The target was a DUF424 domain-containing protein from Nitrososphaeria: MNQNKIFALRKIKYQETTMINICDIELLDKEINKGDFIIQISKNYFLEEEIDEREAITMLKSSSVLNLVGNRIVKLALELRLAKENSIKVIDNIPFLMIFRFVGNY

The starting antibody Fv, numbered sequentially along each chain, was: VH: QVQLQESGPGLVKPSQTLSLTCSFSGFSLSTDVVGVGWIRQPSGKGLEWLAYIYGKNMILYNPSLKSRLTISKDTSKNQVSLKITSVTAADTAVYFCARTKLEFFAYWGQGTLVTVSS VL: DIQMTQSTSSLSASVGDRVTITCRASQRIYNMLAWYQQKPGKAVKLLIYYASNLHSGVPSRFSGSGSGTDYTLTISSLQQEDFATYFCQQGLTTPWTFGQGTKLEIK

Predicted starting complex, target first:
Amino acid sequence: MNQNKIFALRKIKYQETTMINICDIELLDKEINKGDFIIQISKNYFLEEEIDEREAITMLKSSSVLNLVGNRIVKLALELRLAKENSIKVIDNIPFLMIFRFVGNY
Amino acid sequence: QVQLQESGPGLVKPSQTLSLTCSFSGFSLSTDVVGVGWIRQPSGKGLEWLAYIYGKNMILYNPSLKSRLTISKDTSKNQVSLKITSVTAADTAVYFCARTKLEFFAYWGQGTLVTVSS
Amino acid sequence: DIQMTQSTSSLSASVGDRVTITCRASQRIYNMLAWYQQKPGKAVKLLIYYASNLHSGVPSRFSGSGSGTDYTLTISSLQQEDFATYFCQQGLTTPWTFGQGTKLEIK
Repeated sequence: MNQNKIFALRKIKYQETTMINICDIELLDKEINKGDFIIQISKNYFLEEEIDEREAITMLKSSSVLNLVGNRIVKLALELRLAKENSIKVIDNIPFLMIFRFVGNY
Repeated sequence: QVQLQESGPGLVKPSQTLSLTCSFSGFSLSTDVVGVGWIRQPSGKGLEWLAYIYGKNMILYNPSLKSRLTISKDTSKNQVSLKITSVTAADTAVYFCARTKLEFFAYWGQGTLVTVSS
Repeated sequence: DIQMTQSTSSLSASVGDRVTITCRASQRIYNMLAWYQQKPGKAVKLLIYYASNLHSGVPSRFSGSGSGTDYTLTISSLQQEDFATYFCQQGLTTPWTFGQGTKLEIK
């Protein structure tokens, strides 16, 4: 069975909150320019494991706090109607989307 | 039922701006999270991706041409347009628009030839 | 930029033959690879996406395989209508890039 591990995933916990960081795999360690600043999409924030699209959809649907970077994962979040496009910030041609929502209640 | 069709000027003089329109049916950029891209092919040569637009205003350009390209859409008319400024003979090509399935171009127009000639 | 190389620019074969076309990426592309068929005067057709998935309406004699940097398109029993030029494309990172094409000529 062919598995396309095209996303990087890292779960970051502090106290009772877990933030799910997902980026498109090709963006790992890419340096981006925000004005005069250089920001790195680092493995420390995004890579605990590589995941495929099915796994990414599961994480997107089940998580309360999401930090998403890249055209593929952001487009997927929009298709799942988890955010509106006007919530997306584009920095150096890369879309960034943070989603905070209430999950697990009726 | 997805259909795309390119229209363009046919002939453009060097240094002018080339304007292309992609008219489509069977999907909507306002209600569907899909994208439309432009690809060109010089005679007897390979394919070159130019630009891509999805959602309301999510835009990608080929970096080698970015300073000369503008992609835009009119969702009420189901159209996507591409402008290429300061054209030269190197811009002579068949121009295609295409809609994606995932990250790949599943539905293509038939292409429109643009010739840049004095 | 990721360069896509199709080492064979032209290939001749007979109806019924098994044909294999190869494509190599300059770096790992995580199976983000598509194959296209182009015939003169016709719209380009998507054949294979994600390296091995057959697009809807494409005959089952077409198949794709490979991983990492090396990918293949196979036509298991060549038909008259398969005369065309075949391109690979990587979809991992922009600029999205195509192979130079392999023209399949039927004897």

All structures, and every gain or loss in binding described here, were computed predictions that were not checked by experiment.

The first variant, VH V33L in CDR-H1, came out ahead of the starting design in the prediction and became the baseline. Valine had rested against target K75, L78 and E79; the longer leucine kept only L78 and E79, while VH Y52 and M58 closed in on K75. VH L60 moved from target N71 to N93, and VH Y54 lost its hydrogen bond to N71. The benefit may have come from this wider repacking.

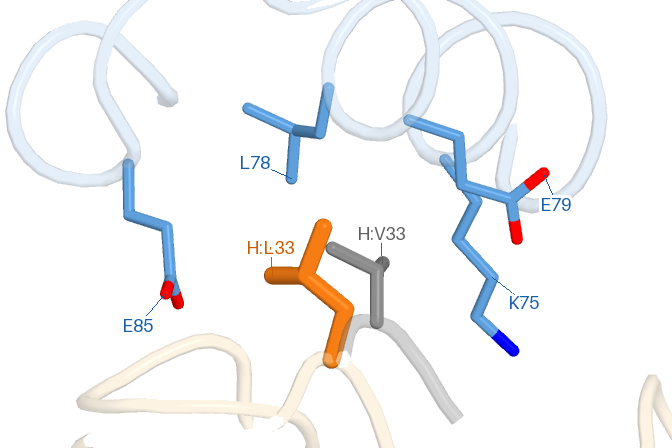
VH V33L near target K75, L78, E79 and E85, with the old side chain in gray, the new one in orange and target residues in blue. Only one of the repeated predictions is pictured each time, with dashes for its possible hydrogen bonds; only those that persist from model to model count as bonds in the text.

Combining VH M58F with VL M32Q was predicted to impair binding severely. In the baseline, VH M58 in CDR-H2 lay against target K75, I88 and P95, whereas VL M32 in CDR-L1 only grazed target N2 and R72. The variant could not be placed reliably on the target, so its contacts were unknown and neither swap could be singled out.

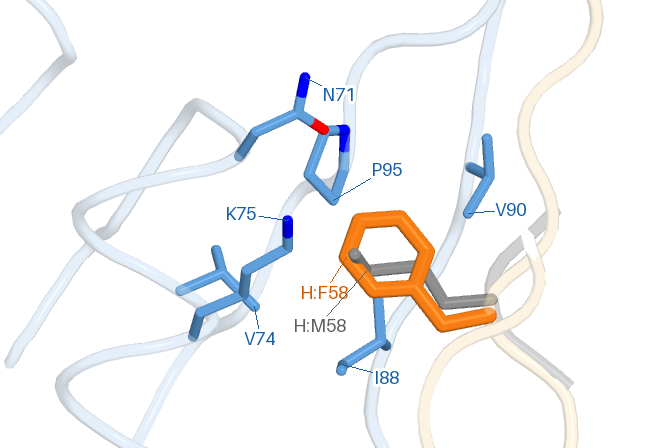
VH M58F with target N71, V74, K75, I88, V90 and P95.

With VL Y30H in CDR-L1, the modelled interface deteriorated sharply. Tyrosine had covered target N4, I6 and I25 and formed backbone hydrogen bonds with N2 and N4. Histidine retained only the I25 contact, and VH E103 also lost its hydrogen bond to target N71 and its salt bridge with K75. The smaller, more polar ring was probably a poor cover for this partly hydrophobic patch.

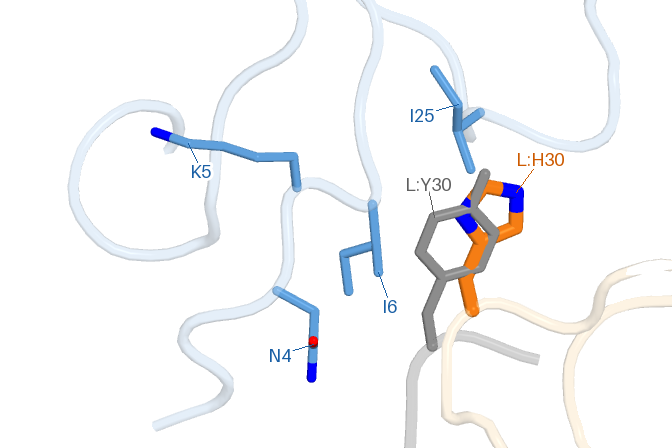
VL Y30H with target N4, K5, I6 and I25.

VH K56N in CDR-H2 came out far behind in the prediction. Lysine had lain along target E85 and made a backbone hydrogen bond with it. A short, neutral asparagine might suit that acidic neighbour less well, but the variant had no dependable binding orientation in which to check this.

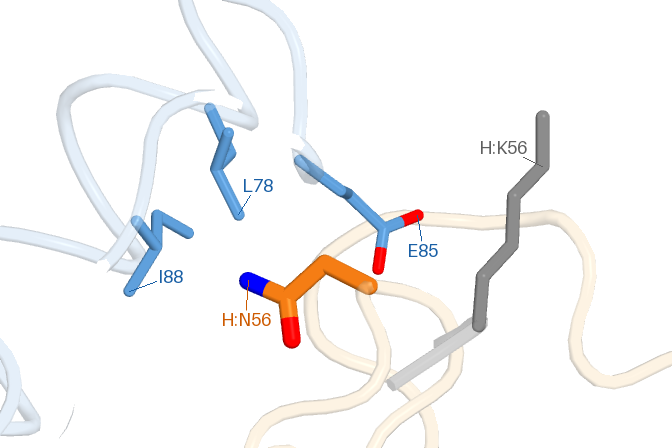
VH K56N, laid onto the baseline pose, with target L78, E85 and I88.

The adjacent swap VH G55S left predicted binding essentially unchanged and was not kept. Serine settled against target E85, which glycine had scarcely reached, and VH L102 gained a backbone hydrogen bond to target K75. These gains were apparently offset by losses, including the backbone bond from VH K56 to E85 and the contact of VH L33 with target L78.

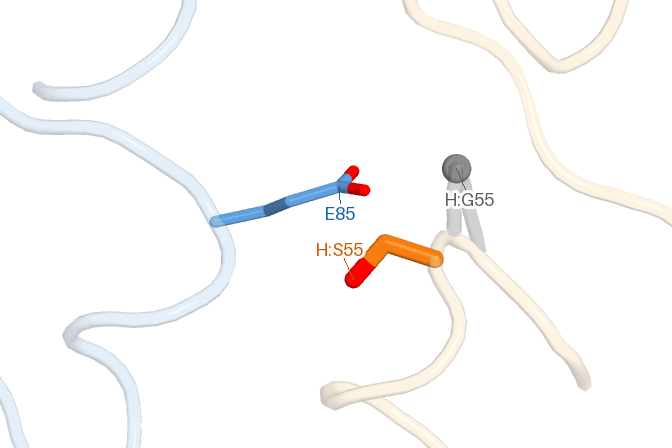
VH G55S beside target E85.

VL T93S/T94V in CDR-L3 was expected to enhance affinity, and both swaps entered the baseline. Serine preserved the contact with target E26. Valine gave up threonine's hydrogen bond to target N93 and only brushed K30 and N93, while VH L60 regained target N71 and VH Y52 lost its packing against K75. These contacts did not readily explain the gain, and the two swaps' contributions could not be separated.

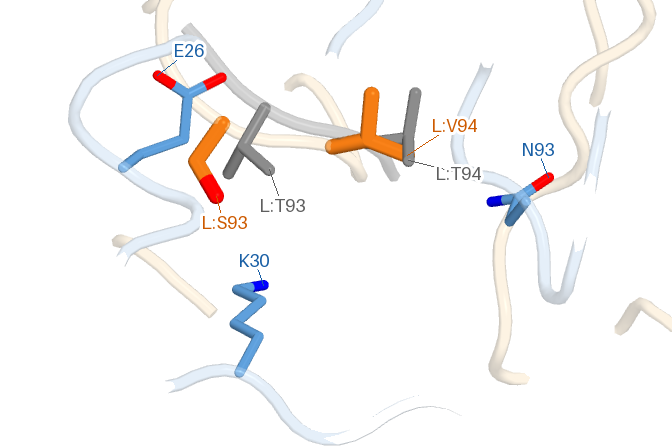
VL T93S/T94V with target E26, K30 and N93.

VL Y30F was predicted to impair binding. Phenylalanine reproduced tyrosine's backbone hydrogen bond to target N2 and its packing against N4, I6 and I25. Since the two side chains differ only by a hydroxyl, that group seemed to contribute something the contacts did not reveal.

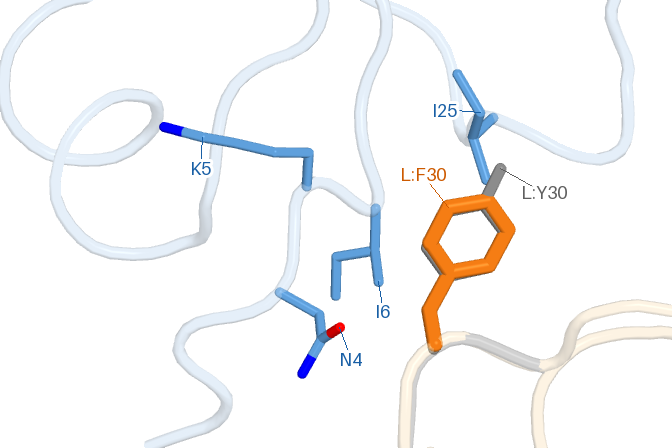
VL Y30F with target N4, K5, I6 and I25.

The modelled interface deteriorated with VL V94Q. Like valine, glutamine made only glancing contact, now with target N71, but the Fv shifted on the target. VH L33 and K101 gained backbone hydrogen bonds to target K75, while VH Y52 lost its bond to that residue and VH M58 left target K75 and P95 for E85. A longer polar side chain at this peripheral site may thus have disturbed the fit of CDR-H2.

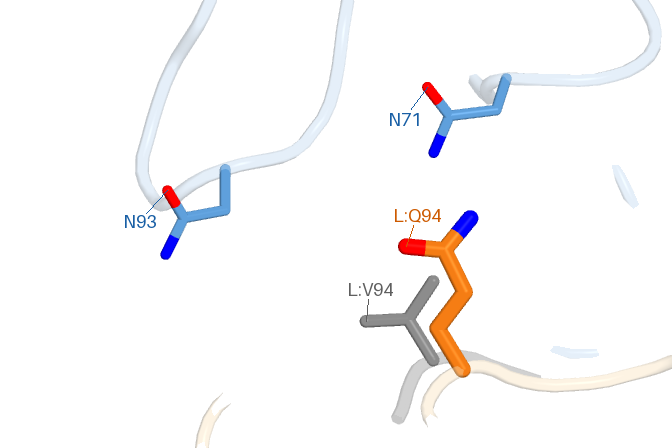
VL V94Q with target N71 and N93.

VH Y61L together with VL L92H was expected to reduce affinity greatly. Both positions kept their contacts: VH 61, in CDR-H2, its backbone hydrogen bond to target N93, and VL 92, in CDR-L3, its packing against target E26 and backbone bond to R72. Elsewhere, despite some new contacts, VH L33 lost target E79, VH M58 lost target P95, and VH Y52 no longer bonded to target K75. The damage appeared indirect and could not be assigned to either swap.

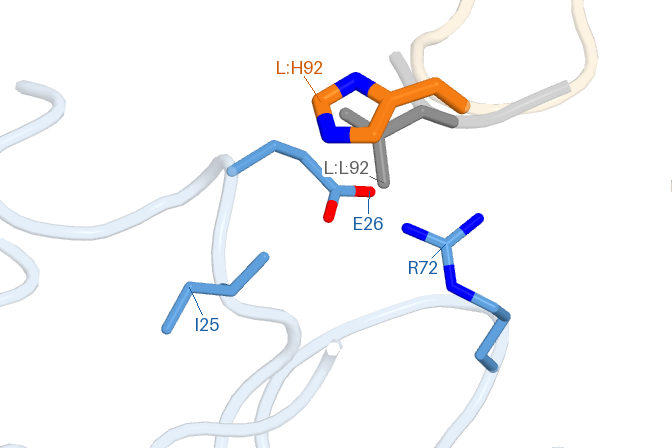
VL L92H with target I25, E26 and R72.

Pairing VH Y61L with VL N31Y also came out far behind in the prediction. The backbone bond to target N93 again survived. In CDR-L1, the bulky tyrosine met target Q3 instead of N4, VL Y30 lost its bond to N2 and its contact with N4, and VL Y50 parted from target M1. This suggested a loosened hold on the target's N-terminus, although VH Y61L, shared with the previous variant, may also have contributed.

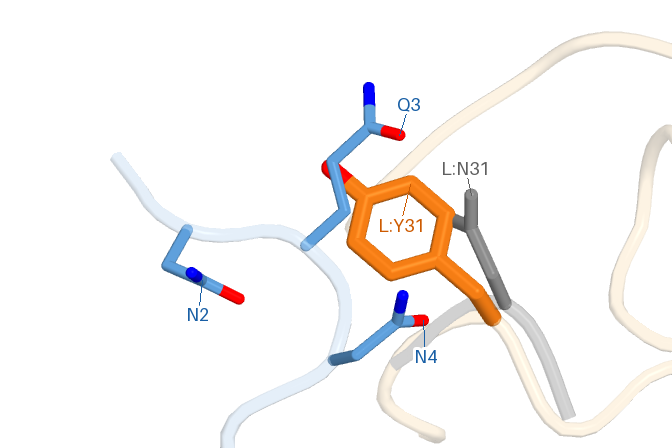
VL N31Y with target N2, Q3 and N4.

A variant carrying VH M58W and VL Y30R was predicted to impair binding. Where methionine had touched target K75 and P95, tryptophan also reached N71, V74, L78 and I88 and made a backbone hydrogen bond to E85. Arginine kept target I25 but exchanged N2, N4 and I6 for a hydrogen bond to the K5 backbone and a salt bridge with E50. Given the other swaps at VL 30, losing tyrosine could have outweighed these additions, but the effect of tryptophan alone remained unknown.

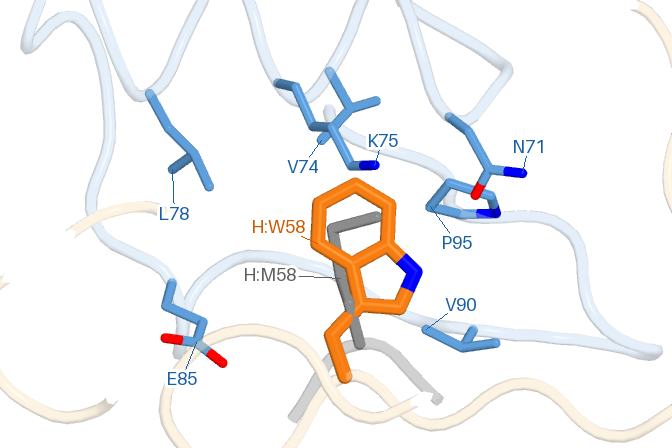
VH M58W with target N71, V74, K75, L78, E85, V90 and P95.

The reversion VH L33V came out behind the baseline in the prediction. Valine again touched target K75 as well as L78 and E79, but VH M58 moved from target K75 and P95 to E85, and VH E103 lost its salt bridge with K75. As in the first variant, leucine seemed to help by letting other binder residues engage that lysine.

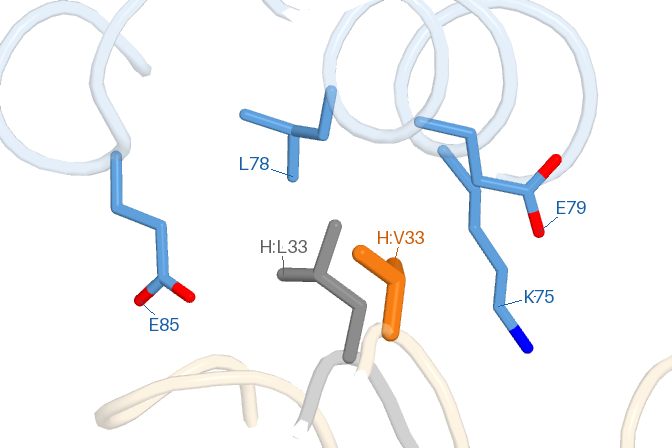
VH L33V with target K75, L78, E79 and E85.

With VH L102E in CDR-H3, the modelled interface improved, and this variant became the baseline. Leucine had only skimmed target K75, and glutamate was equally marginal beside target M1; VL Y30 meanwhile lost its packing against target N4. No new interaction accounted for the gain. A charged side chain may simply have suited this little-engaged position better than a hydrophobic one.

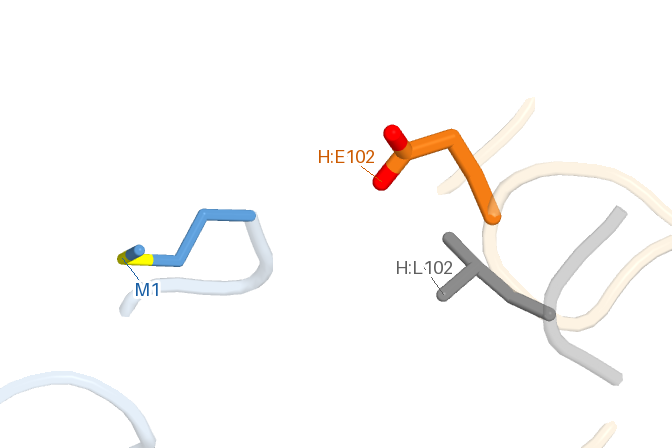
VH L102E near target M1.

VH L33V/Y61W was expected to reduce affinity. Tryptophan maintained the backbone bond to target N93, and valine once more added target K75. Among other rearrangements, VH Y54 left target L78 and switched its hydrogen bond from E79 to N71, while VH M58 traded target N71 for E85. The reversion had already been unfavorable alone, so tryptophan was not necessarily at fault.

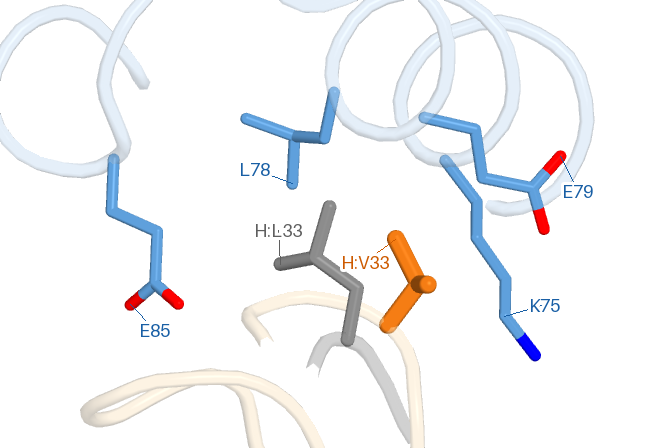
VH L33V in the double variant, with target K75, L78, E79 and E85.

VH I59M in CDR-H2 finished about level with the baseline in the prediction and was not carried forward. Both side chains made only faint contact with target V90 and N93, consistent with a position that contributed little directly to the interface.

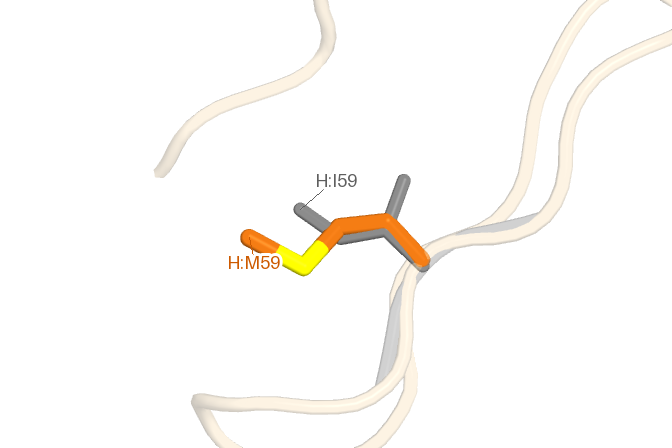
VH I59M, with no target residue close enough to be drawn.

For VH G55L/L60I, the modelled interface deteriorated markedly. Leucine at VH 55 pressed against target E85, while isoleucine at VH 60 kept target N93 but lost N71 and P95. VH M58 gained target I88, but VH L33 lost target L78 and VH Y54 its bond to E79. Either bulk in place of glycine or a β-branched side chain at VH 60 could have unsettled the loop.

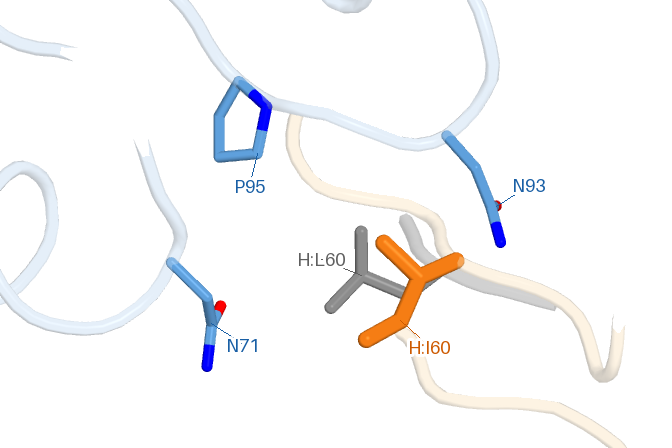
VH L60I with target N71, N93 and P95.

The best design overall carried VH V33L/L102E and VL T93S/T94V. It came out far ahead of the start in the prediction, with a confidently modelled interface. Its sequence was: VH: QVQLQESGPGLVKPSQTLSLTCSFSGFSLSTDLVGVGWIRQPSGKGLEWLAYIYGKNMILYNPSLKSRLTISKDTSKNQVSLKITSVTAADTAVYFCARTKEEFFAYWGQGTLVTVSS VL: DIQMTQSTSSLSASVGDRVTITCRASQRIYNMLAWYQQKPGKAVKLLIYYASNLHSGVPSRFSGSGSGTDYTLTISSLQQEDFATYFCQQGLSVPWTFGQGTKLEIK

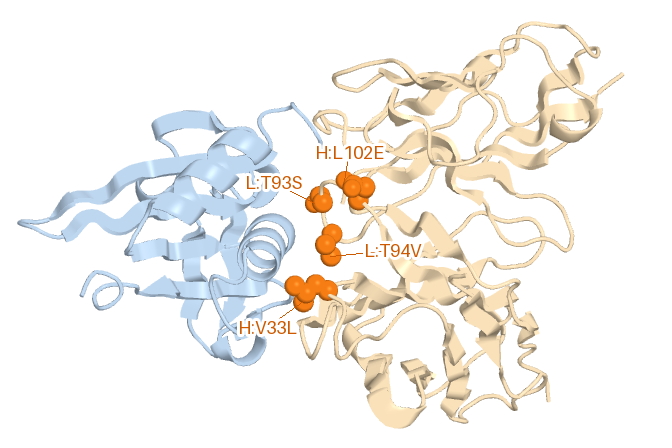
The final complex, with the target in pale blue, the binder in pale orange and side chains that differ from the start as orange spheres.

Taken together, the predictions favored a binder that engaged the target's N71–E79 helical surface mainly through VH. Leucine was preferred to valine at VH 33, against target L78 and E79. Around it, the best design used VH Y52 and Y54 to hydrogen-bond with target K75 and E79, acidic VH E103 to pair with K75, and hydrophobic VH M58 and L60 to cover target N71 and P95. Lysine was favored over asparagine at VH 56, beside target E85. In VL, the predictions favored tyrosine at 30 against target I6 and I25, with VL N31, M32 and Y50 along the target's N-terminus and VL L92 and S93 against target E26. At the margins, glutamate at VH 102 and the VL S93/V94 pair were preferred.

The predictions argued against replacing VL Y30 or placing glutamine at VL 94. They also disfavored aromatics at VH 58, leucine at VH 55 or 61, isoleucine at VH 60, and VL N31Y, M32Q and L92H, although these were tested only in combinations. Preserving the arrangement around target K75 and the target's N-terminus generally appeared to matter more than adding contacts.